# Nanobody design against a Lactobacillus DUF4440 protein

The site on this Lactobacillus DUF4440 domain-containing protein posed a mixed chemical problem. Its strands and chain end placed greasy side chains beside an acid, an amide and exposed backbone, so a binder had to cover hydrophobic surface without leaving polar groups unpaired. All structures were models, and computation, not experiment, decided whether each mutation strengthened, weakened or maintained binding.

Target sequence: MNNITQTAEDLIRETFAKENDGMINQDLDLLKEVIAPDAILTHITGAEQSRDEWLRQIKIGRMRYKKSILQKVAITILDENHAHAIVQNLVTARIYGFTNDWLLQSDNQLEKRNGNWVITGSKASLA

Starting nanobody: DVQLQASGGGSVQAGGSLRLSCVASQNLVSNDQMGWYRQVPGSQRERVALIYQDIIKYAGSVEGRFTISRDNAKNSIYLQMNNLKPEDSAVYYCRAVLGGPYWGQGTQVTVSS

Predicted starting complex, target first:
Amino acid sequence: MNNITQTAEDLIRETFAKENDGMINQDLDLLKEVIAPDAILTHITGAEQSRDEWLRQIKIGRMRYKKSILQKVAITILDENHAHAIVQNLVTARIYGFTNDWLLQSDNQLEKRNGNWVITGSKASLA
Amino acid sequence: DVQLQASGGGSVQAGGSLRLSCVASQNLVSNDQMGWYRQVPGSQRERVALIYQDIIKYAGSVEGRFTISRDNAKNSIYLQMNNLKPEDSAVYYCRAVLGGPYWGQGTQVTVSS
């Protein structure tokens, strides 16, 4: 018998794997697949950025992700179409001229749309 | 490979003070996300304090009592712990991130009533 909660968690983990792949490879189409067009991304400074502005910064090279290694994922299924995820990644990146490693935590909101789990909001902090 | 050596733990009465030190084997303290974490047996490690450039953050339970600082010339970070309480008793760990993460061995802090 299939466990519906395990299936949703598997799909949500795939969403974050695709996000990491898209960031590392500068694959804007993959990022658009897994992040909703109306998503707001809040950076460690508290600055809010739309999905499309974040994608533009990646495209022009001001946000260049070299590595993003998943360290921890804690998923909470809220209902059939809504979830939260706490994700920690070890990130190597050049962000606005500064290159470093960070251990980042993100608090993510997700929705299931057309059978796929997409990120609808993300708030980053230093872990 | 980075090695971190934590020291300065011990036993004190409530209201007392301790200063923890963490020395890094490589010159990375000025540019790294570093911090102090603590763990009581059976619990997960919790962040106590972190420092990264001009960003400093504390756990709410220690804010106003603990101060994290760094000395780049000595490749070290410190945790000044004032007005210690029994609930501060734990093993304290320092952590560096660059190239890692890397953890120090713990130093025990025991606060008696």

Numbering ran sequentially along each chain rather than by an antibody scheme. Every mutation was in the binder, and each variant was compared with the parent sequence, the best design up to that point.

## 1. CDR3

Together, p.Leu98Phe and p.Gly99Ser were predicted to be very harmful. Binder Leu98 had rested against target Asp101, to which the Gly99 backbone hydrogen-bonded. The variant had no reliable pose, so crowding there was only a possible explanation.

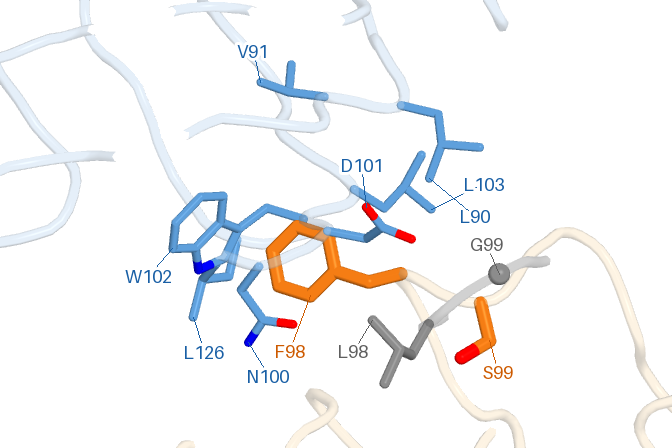
Mutations p.Leu98Phe and p.Gly99Ser on the parent pose near target Asp101 and Trp102, with old side chains gray, new ones orange and target residues blue. The close-ups each come from a single predicted structure, whose polar contacts are dashed; the text counts only contacts that most of the models share.

## 2. CDR2

Pairing p.Tyr52His with p.Ile55Val was also predicted to be very harmful. Binder Tyr52 had hydrogen-bonded to target Asn100 and Trp102 and, like Ile55, covered target Leu126. The shorter replacements may have lacked the reach, but their placement was uncertain.

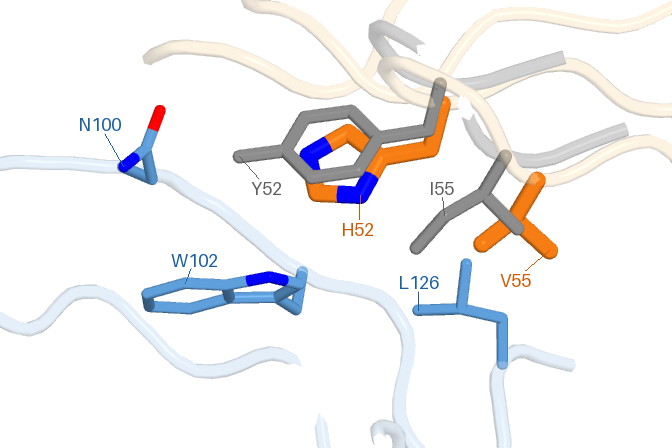
Mutations p.Tyr52His and p.Ile55Val near target Asn100, Trp102 and Leu126.

## 3. CDR1 and CDR2

The variant with p.Gln33Tyr and p.Tyr52Arg was predicted to be harmful and could not be docked convincingly. It lost both the Tyr52 ring and the Gln33 amide, and Gln33 had bonded to the backbone of target Leu103 and Ala127. Either loss could have mattered.

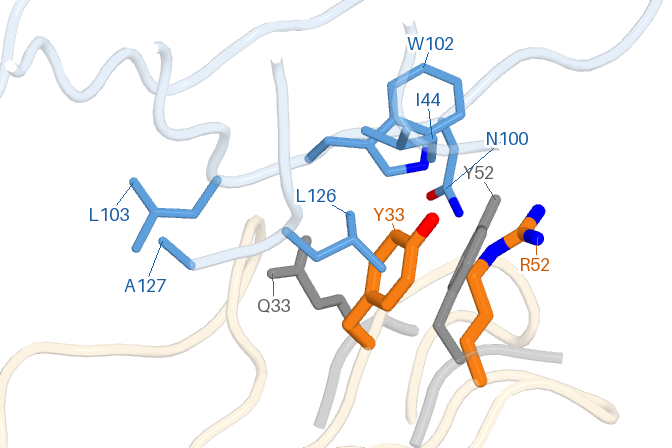
Mutations p.Gln33Tyr and p.Tyr52Arg on the parent pose near target Trp102, Leu103, Leu126 and Ala127.

## 4. CDR1 and CDR3

Combining p.Asn31Leu and p.Gly99Leu was predicted to be severely harmful, leaving no dependable pose. Binder Asn31 had only grazed target Asn100, whereas Gly99 bonded to target Asp101. Both variants that replaced this glycine fared badly, hinting at limited room, though neither isolated it.

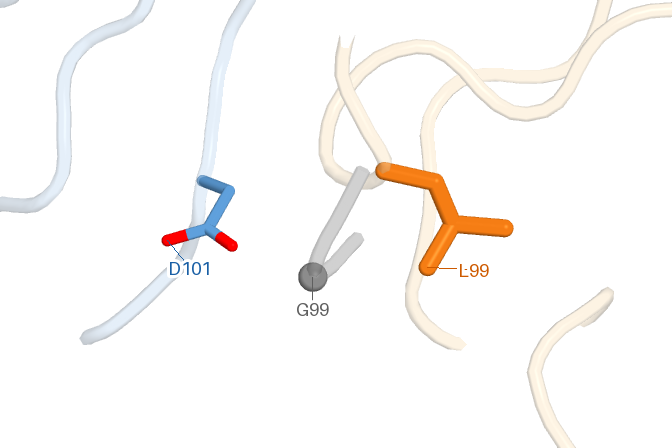
Mutation p.Gly99Leu on the parent pose beside target Asp101.

## 5. CDR3

Alone, p.Leu98Lys was predicted to be helpful, and it entered the parent sequence. Lysine touched target Asp101 more lightly than leucine had, while binder Tyr52 gained contact with target Ile44. A positive charge plausibly suited the acidic neighbor, although no salt bridge appeared.

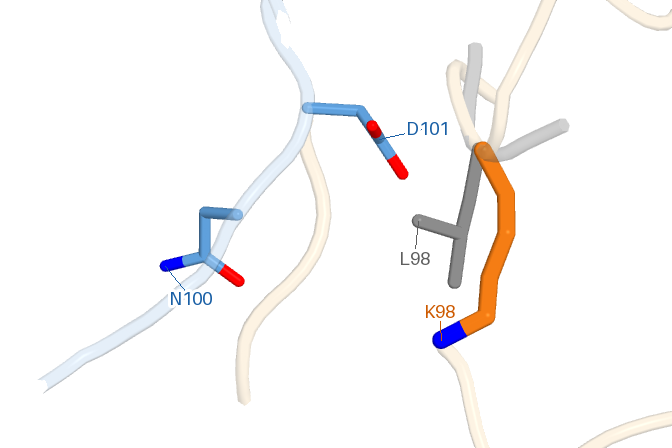
Mutation p.Leu98Lys near target Asn100 and Asp101.

## 6. CDR2 and CDR3

For p.Ile55Phe with p.Gly100Leu, the predicted effect was very harmful. Binder Ile55 had lain against target Ile44, and Gly100 had brushed target Leu90. The added bulk may not have fitted, but no trustworthy pose showed where.

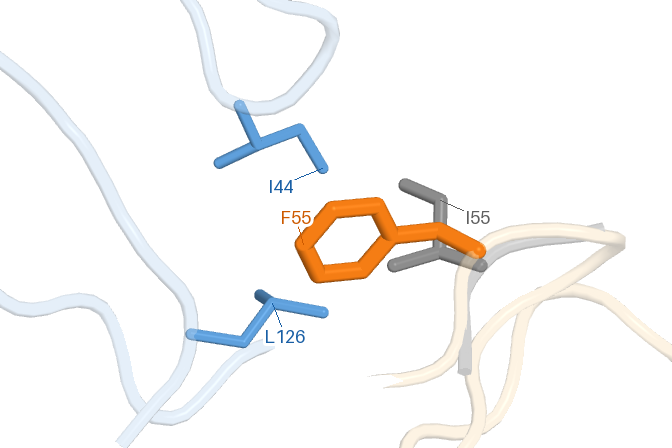
Mutation p.Ile55Phe near target Ile44 and Leu126.

## 7. CDR2

The single mutation p.Tyr52Leu was predicted to be harmful. Leucine kept contact with target Leu126 but lost the packing on target Ile44 and Trp102 and both hydrogen bonds. New contacts from binder Asn31 and Gln33 did not compensate, suggesting that hydrophobicity alone was insufficient here.

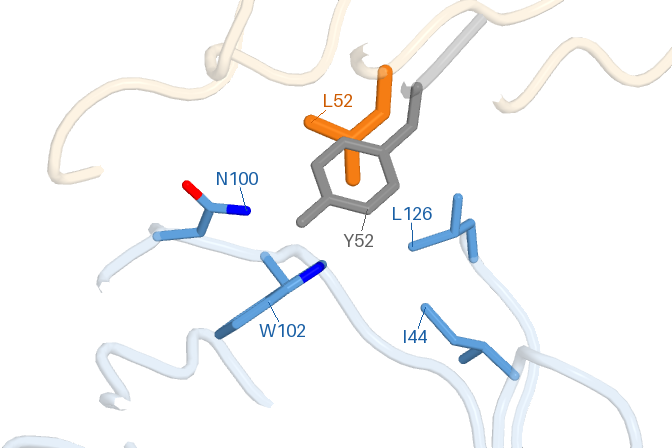
Mutation p.Tyr52Leu near target Ile44, Asn100, Trp102 and Leu126.

## 8. CDR1 and CDR2

Introducing p.Gln33Met and p.Ile55Trp was predicted to be highly harmful, with no credible pose. Methionine could not reproduce glutamine's side-chain hydrogen bonding at target Leu103 and Ala127, and tryptophan may have crowded target Ile44. Their effects could not be separated.

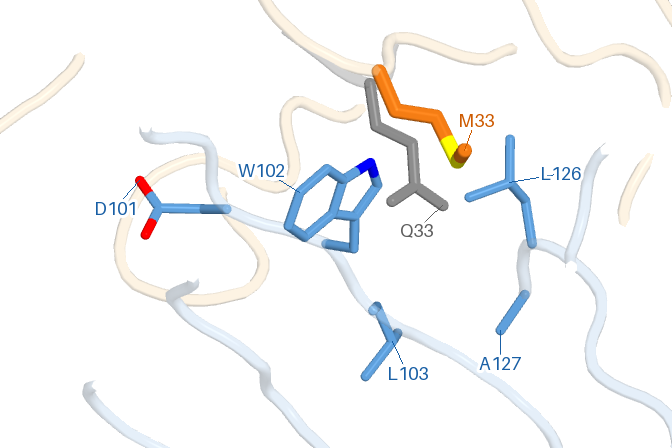
Mutation p.Gln33Met on the parent pose near target Leu103, Leu126 and Ala127.

## 9. CDR1

The mutation p.Ser30Asp was predicted to be helpful and was kept. Neither residue made lasting contact with the target. Binder Asn31 gained packing on target Phe98 and Tyr52 lost it on target Ile44, but these shifts did not clearly explain the benefit.

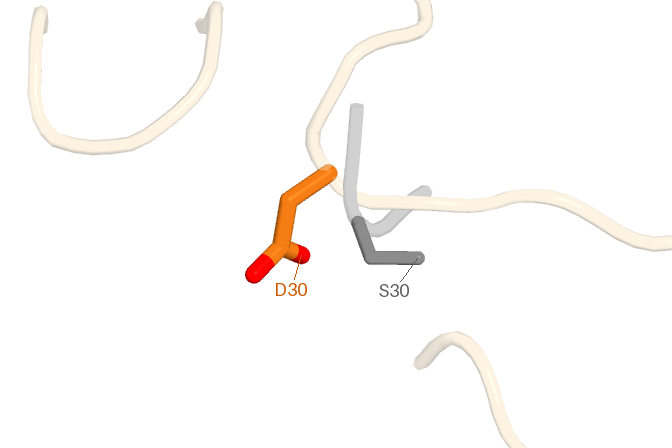
Mutation p.Ser30Asp, with no target residue close enough to draw.

## 10. CDR2

Together, p.Ile55Val and p.Lys57Glu were predicted to be very harmful. Binder Ile55 had only skimmed target Ile44 and Leu126, and Lys57 had no persistent partner. Those sparse contacts did not explain why the pose became unreliable.

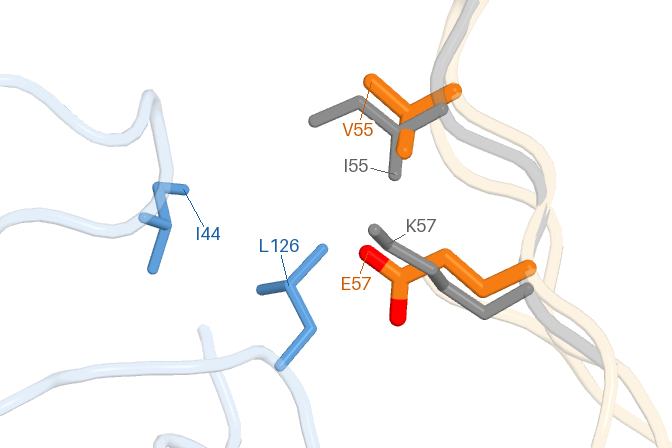
Mutations p.Ile55Val and p.Lys57Glu near target Ile44 and Leu126.

## 11. CDR2 and CDR3

With p.Pro101Leu, p.Ile55Val was predicted to be helpful, and both were retained. Binder Val55 grazed target Leu126. Binder Leu101 traded proline's packing on target Leu90 for light contact with target Gln71, Leu90 and Leu103. That wider reach may have helped, despite a lost bond from binder Tyr37 to target Ala127.

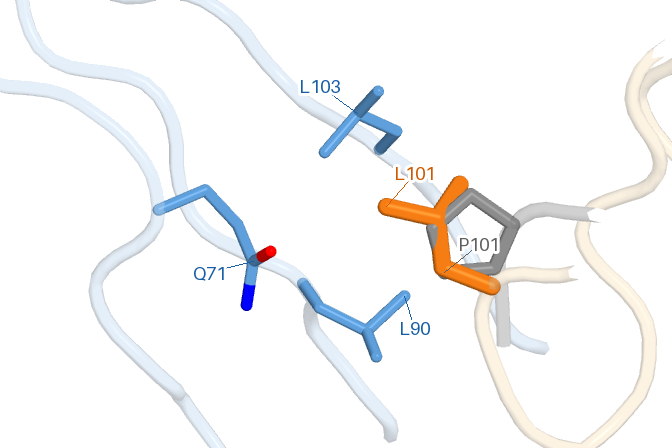
Mutation p.Pro101Leu near target Gln71, Leu90 and Leu103.

## 12. CDR2

The pair p.Leu50Val and p.Lys57Glu was predicted to be helpful and joined the parent sequence. Binder Val50 still covered target Leu126, and Glu57 now leaned on that residue and hydrogen-bonded to its backbone. The smaller valine may have made room, since glutamate had fared badly with Leu50 present in variant 10.

Binder Asn31 and Gln33 also formed backbone-to-backbone bonds with target Asp101, while binder Asp32 came close to that like charge. Asn31 gave up its contact with target Phe98 and its backbone bond to target Asn100, and Tyr52 lost its bond to target Trp102.

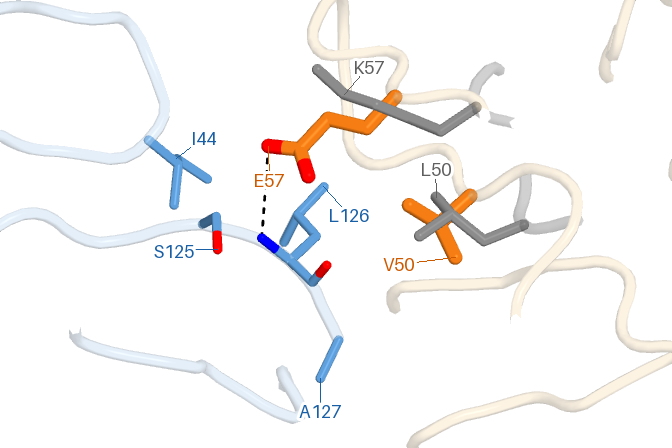
Mutations p.Leu50Val and p.Lys57Glu near target Ser125, Leu126 and Ala127.

## 13. CDR1

Combined, p.Asp32Asn and p.Met34Val were predicted to be harmful. The charge conflict with target Asp101 vanished, but so did the backbone pairing through binder Asn31 and Gln33. Position 34 had no steady target contact, so any effect from it was probably indirect, through loop shape.

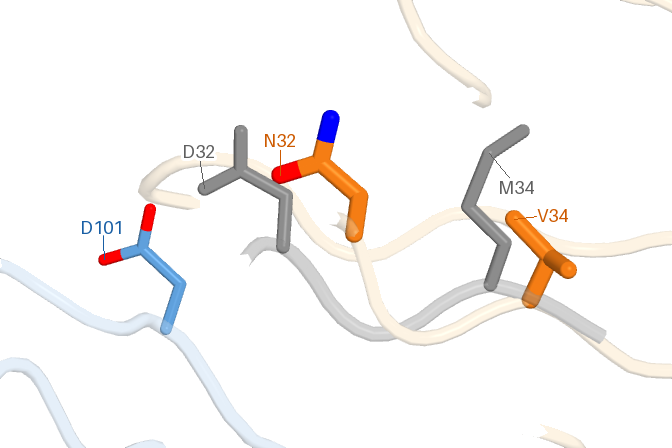
Mutations p.Asp32Asn and p.Met34Val near target Asp101.

## 14. CDR1 and CDR2

A harmful effect was predicted for p.Asn31Asp with p.Tyr52Trp. Tryptophan kept broad packing and reached target Phe98, but lacked tyrosine's bond to target Asn100. Binder Asp31 engaged target Phe98 and Asn100 instead, and the CDR1 backbone pairing with target Asp101 disappeared.

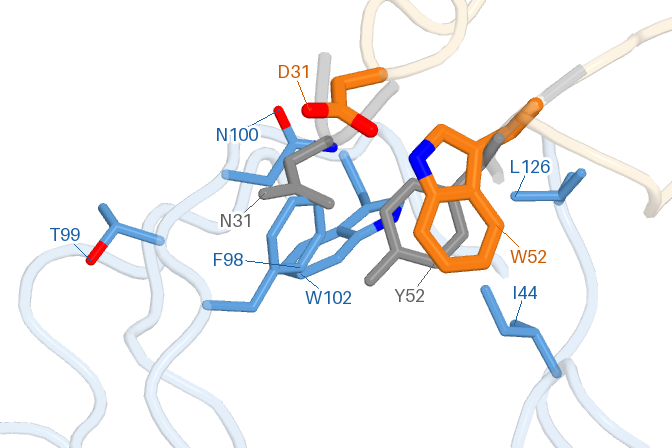
Mutations p.Tyr52Trp and p.Asn31Asp near target Phe98, Asn100 and Trp102.

## 15. CDR2

On this later parent sequence, p.Tyr52Leu was predicted to be very harmful. Leucine again reached only target Leu126, abandoning target Ile44, Asn100 and Trp102. Binder Asn31 also lost its pairing with target Asp101, suggesting that tyrosine helped hold CDR1 in register.

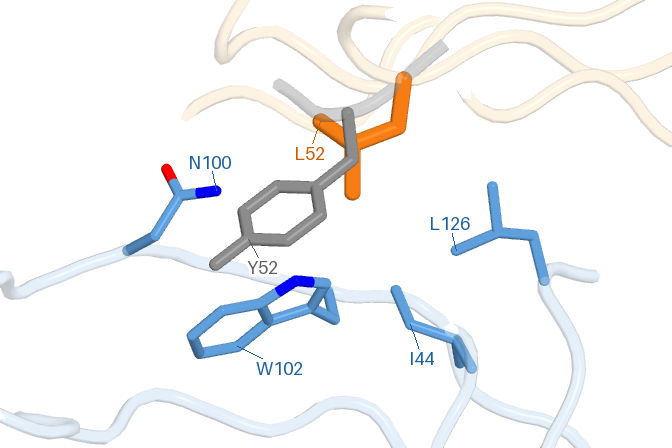
Mutation p.Tyr52Leu near target Ile44, Asn100, Trp102 and Leu126.

## 16. CDR1 and CDR3

Making p.Asn31Asp and p.Gly100Asp together was predicted to be strongly harmful. Binder Asp100 merely brushed target Leu90, as glycine had. As in variant 14, Asp31 moved onto target Phe98 and the backbone pairing with target Asp101 was lost. Extra negative charge may have been unwelcome around that acid.

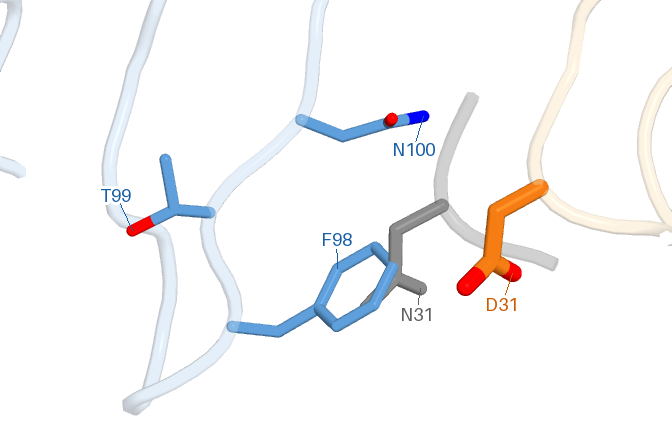
Mutation p.Asn31Asp near target Phe98, Thr99 and Asn100.

## 17. CDR1

The variant carrying p.Val29Thr and p.Asp32Asn was predicted to be helpful and became the parent sequence. Binder position 29 had no steady target contact, while Asn32 replaced the like-charge approach to target Asp101 with a hydrogen bond. Unlike in variant 13, the backbone pairing survived, so the outcome apparently depended on the accompanying mutation.

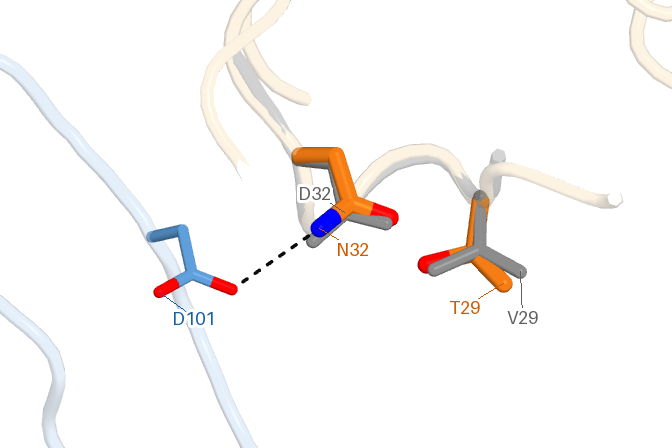
Mutations p.Asp32Asn and p.Val29Thr near target Asp101.

## 18. CDR3

The mutation p.Gly100Val was predicted to be harmless, bringing no clear gain, and was not kept. Valine grazed target Lys67 as well as Leu90. The position evidently tolerated a side chain, so added bulk alone was a doubtful explanation for variants 6 and 16.

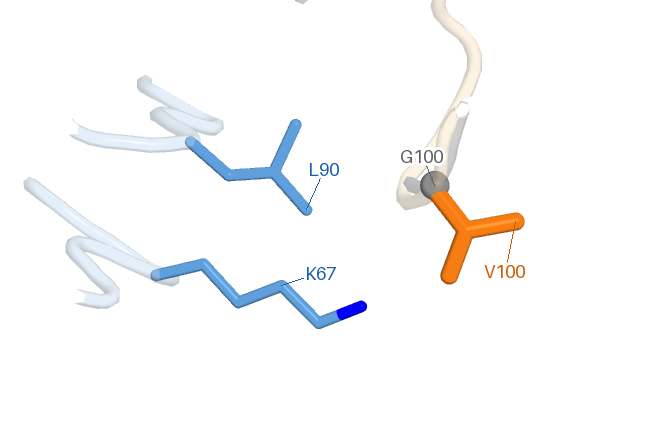
Mutation p.Gly100Val near target Lys67 and Leu90.

## The resulting design

Variant 17 was the best overall, with a confidently modelled interface and far better predicted binding than the start. It carried p.Val29Thr, p.Ser30Asp, p.Asp32Asn, p.Leu50Val, p.Ile55Val, p.Lys57Glu, p.Leu98Lys and p.Pro101Leu.

Final sequence: DVQLQASGGGSVQAGGSLRLSCVASQNLTDNNQMGWYRQVPGSQRERVAVIYQDVIEYAGSVEGRFTISRDNAKNSIYLQMNNLKPEDSAVYYCRAVKGGLYWGQGTQVTVSS

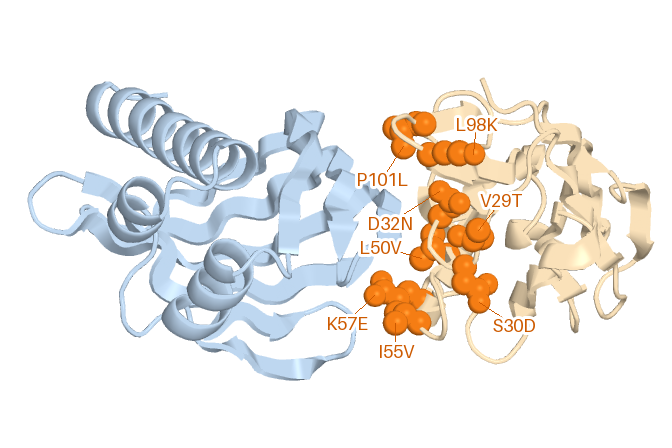
The final complex, with the target pale blue, the binder pale orange and side chains differing from the start as orange spheres.

## What the predictions favored

The predictions favored enclosing the target's chain end. Binder Val50, Tyr52 and Val55 covered target Leu126, while Gln33, Tyr37, Arg47, Glu57 and Arg95 supplied polar partners for the backbone of target Leu126 and Ala127. Tyrosine at 52 had the most direct support, combining an aromatic ring against target Ile44 and Trp102 with a hydrogen bond to target Asn100.

Around target Asp101, the models preferred neutral amides at binder positions 31 to 33, intact CDR1 backbone pairing, lysine at 98 and glycine at 99. Aliphatic side chains at binder 97 and 101 covered target Trp102, Leu90 and Leu103.

The clearest thing to avoid was replacing Tyr52. Large aromatics at 55, aspartate at 31 and substitutions at 33, 34 or 99 were also disfavored, though only in paired mutations. Val55, Glu57 and Asn32 each appeared in both helpful and harmful variants, so they were favored only in a suitable sequence context.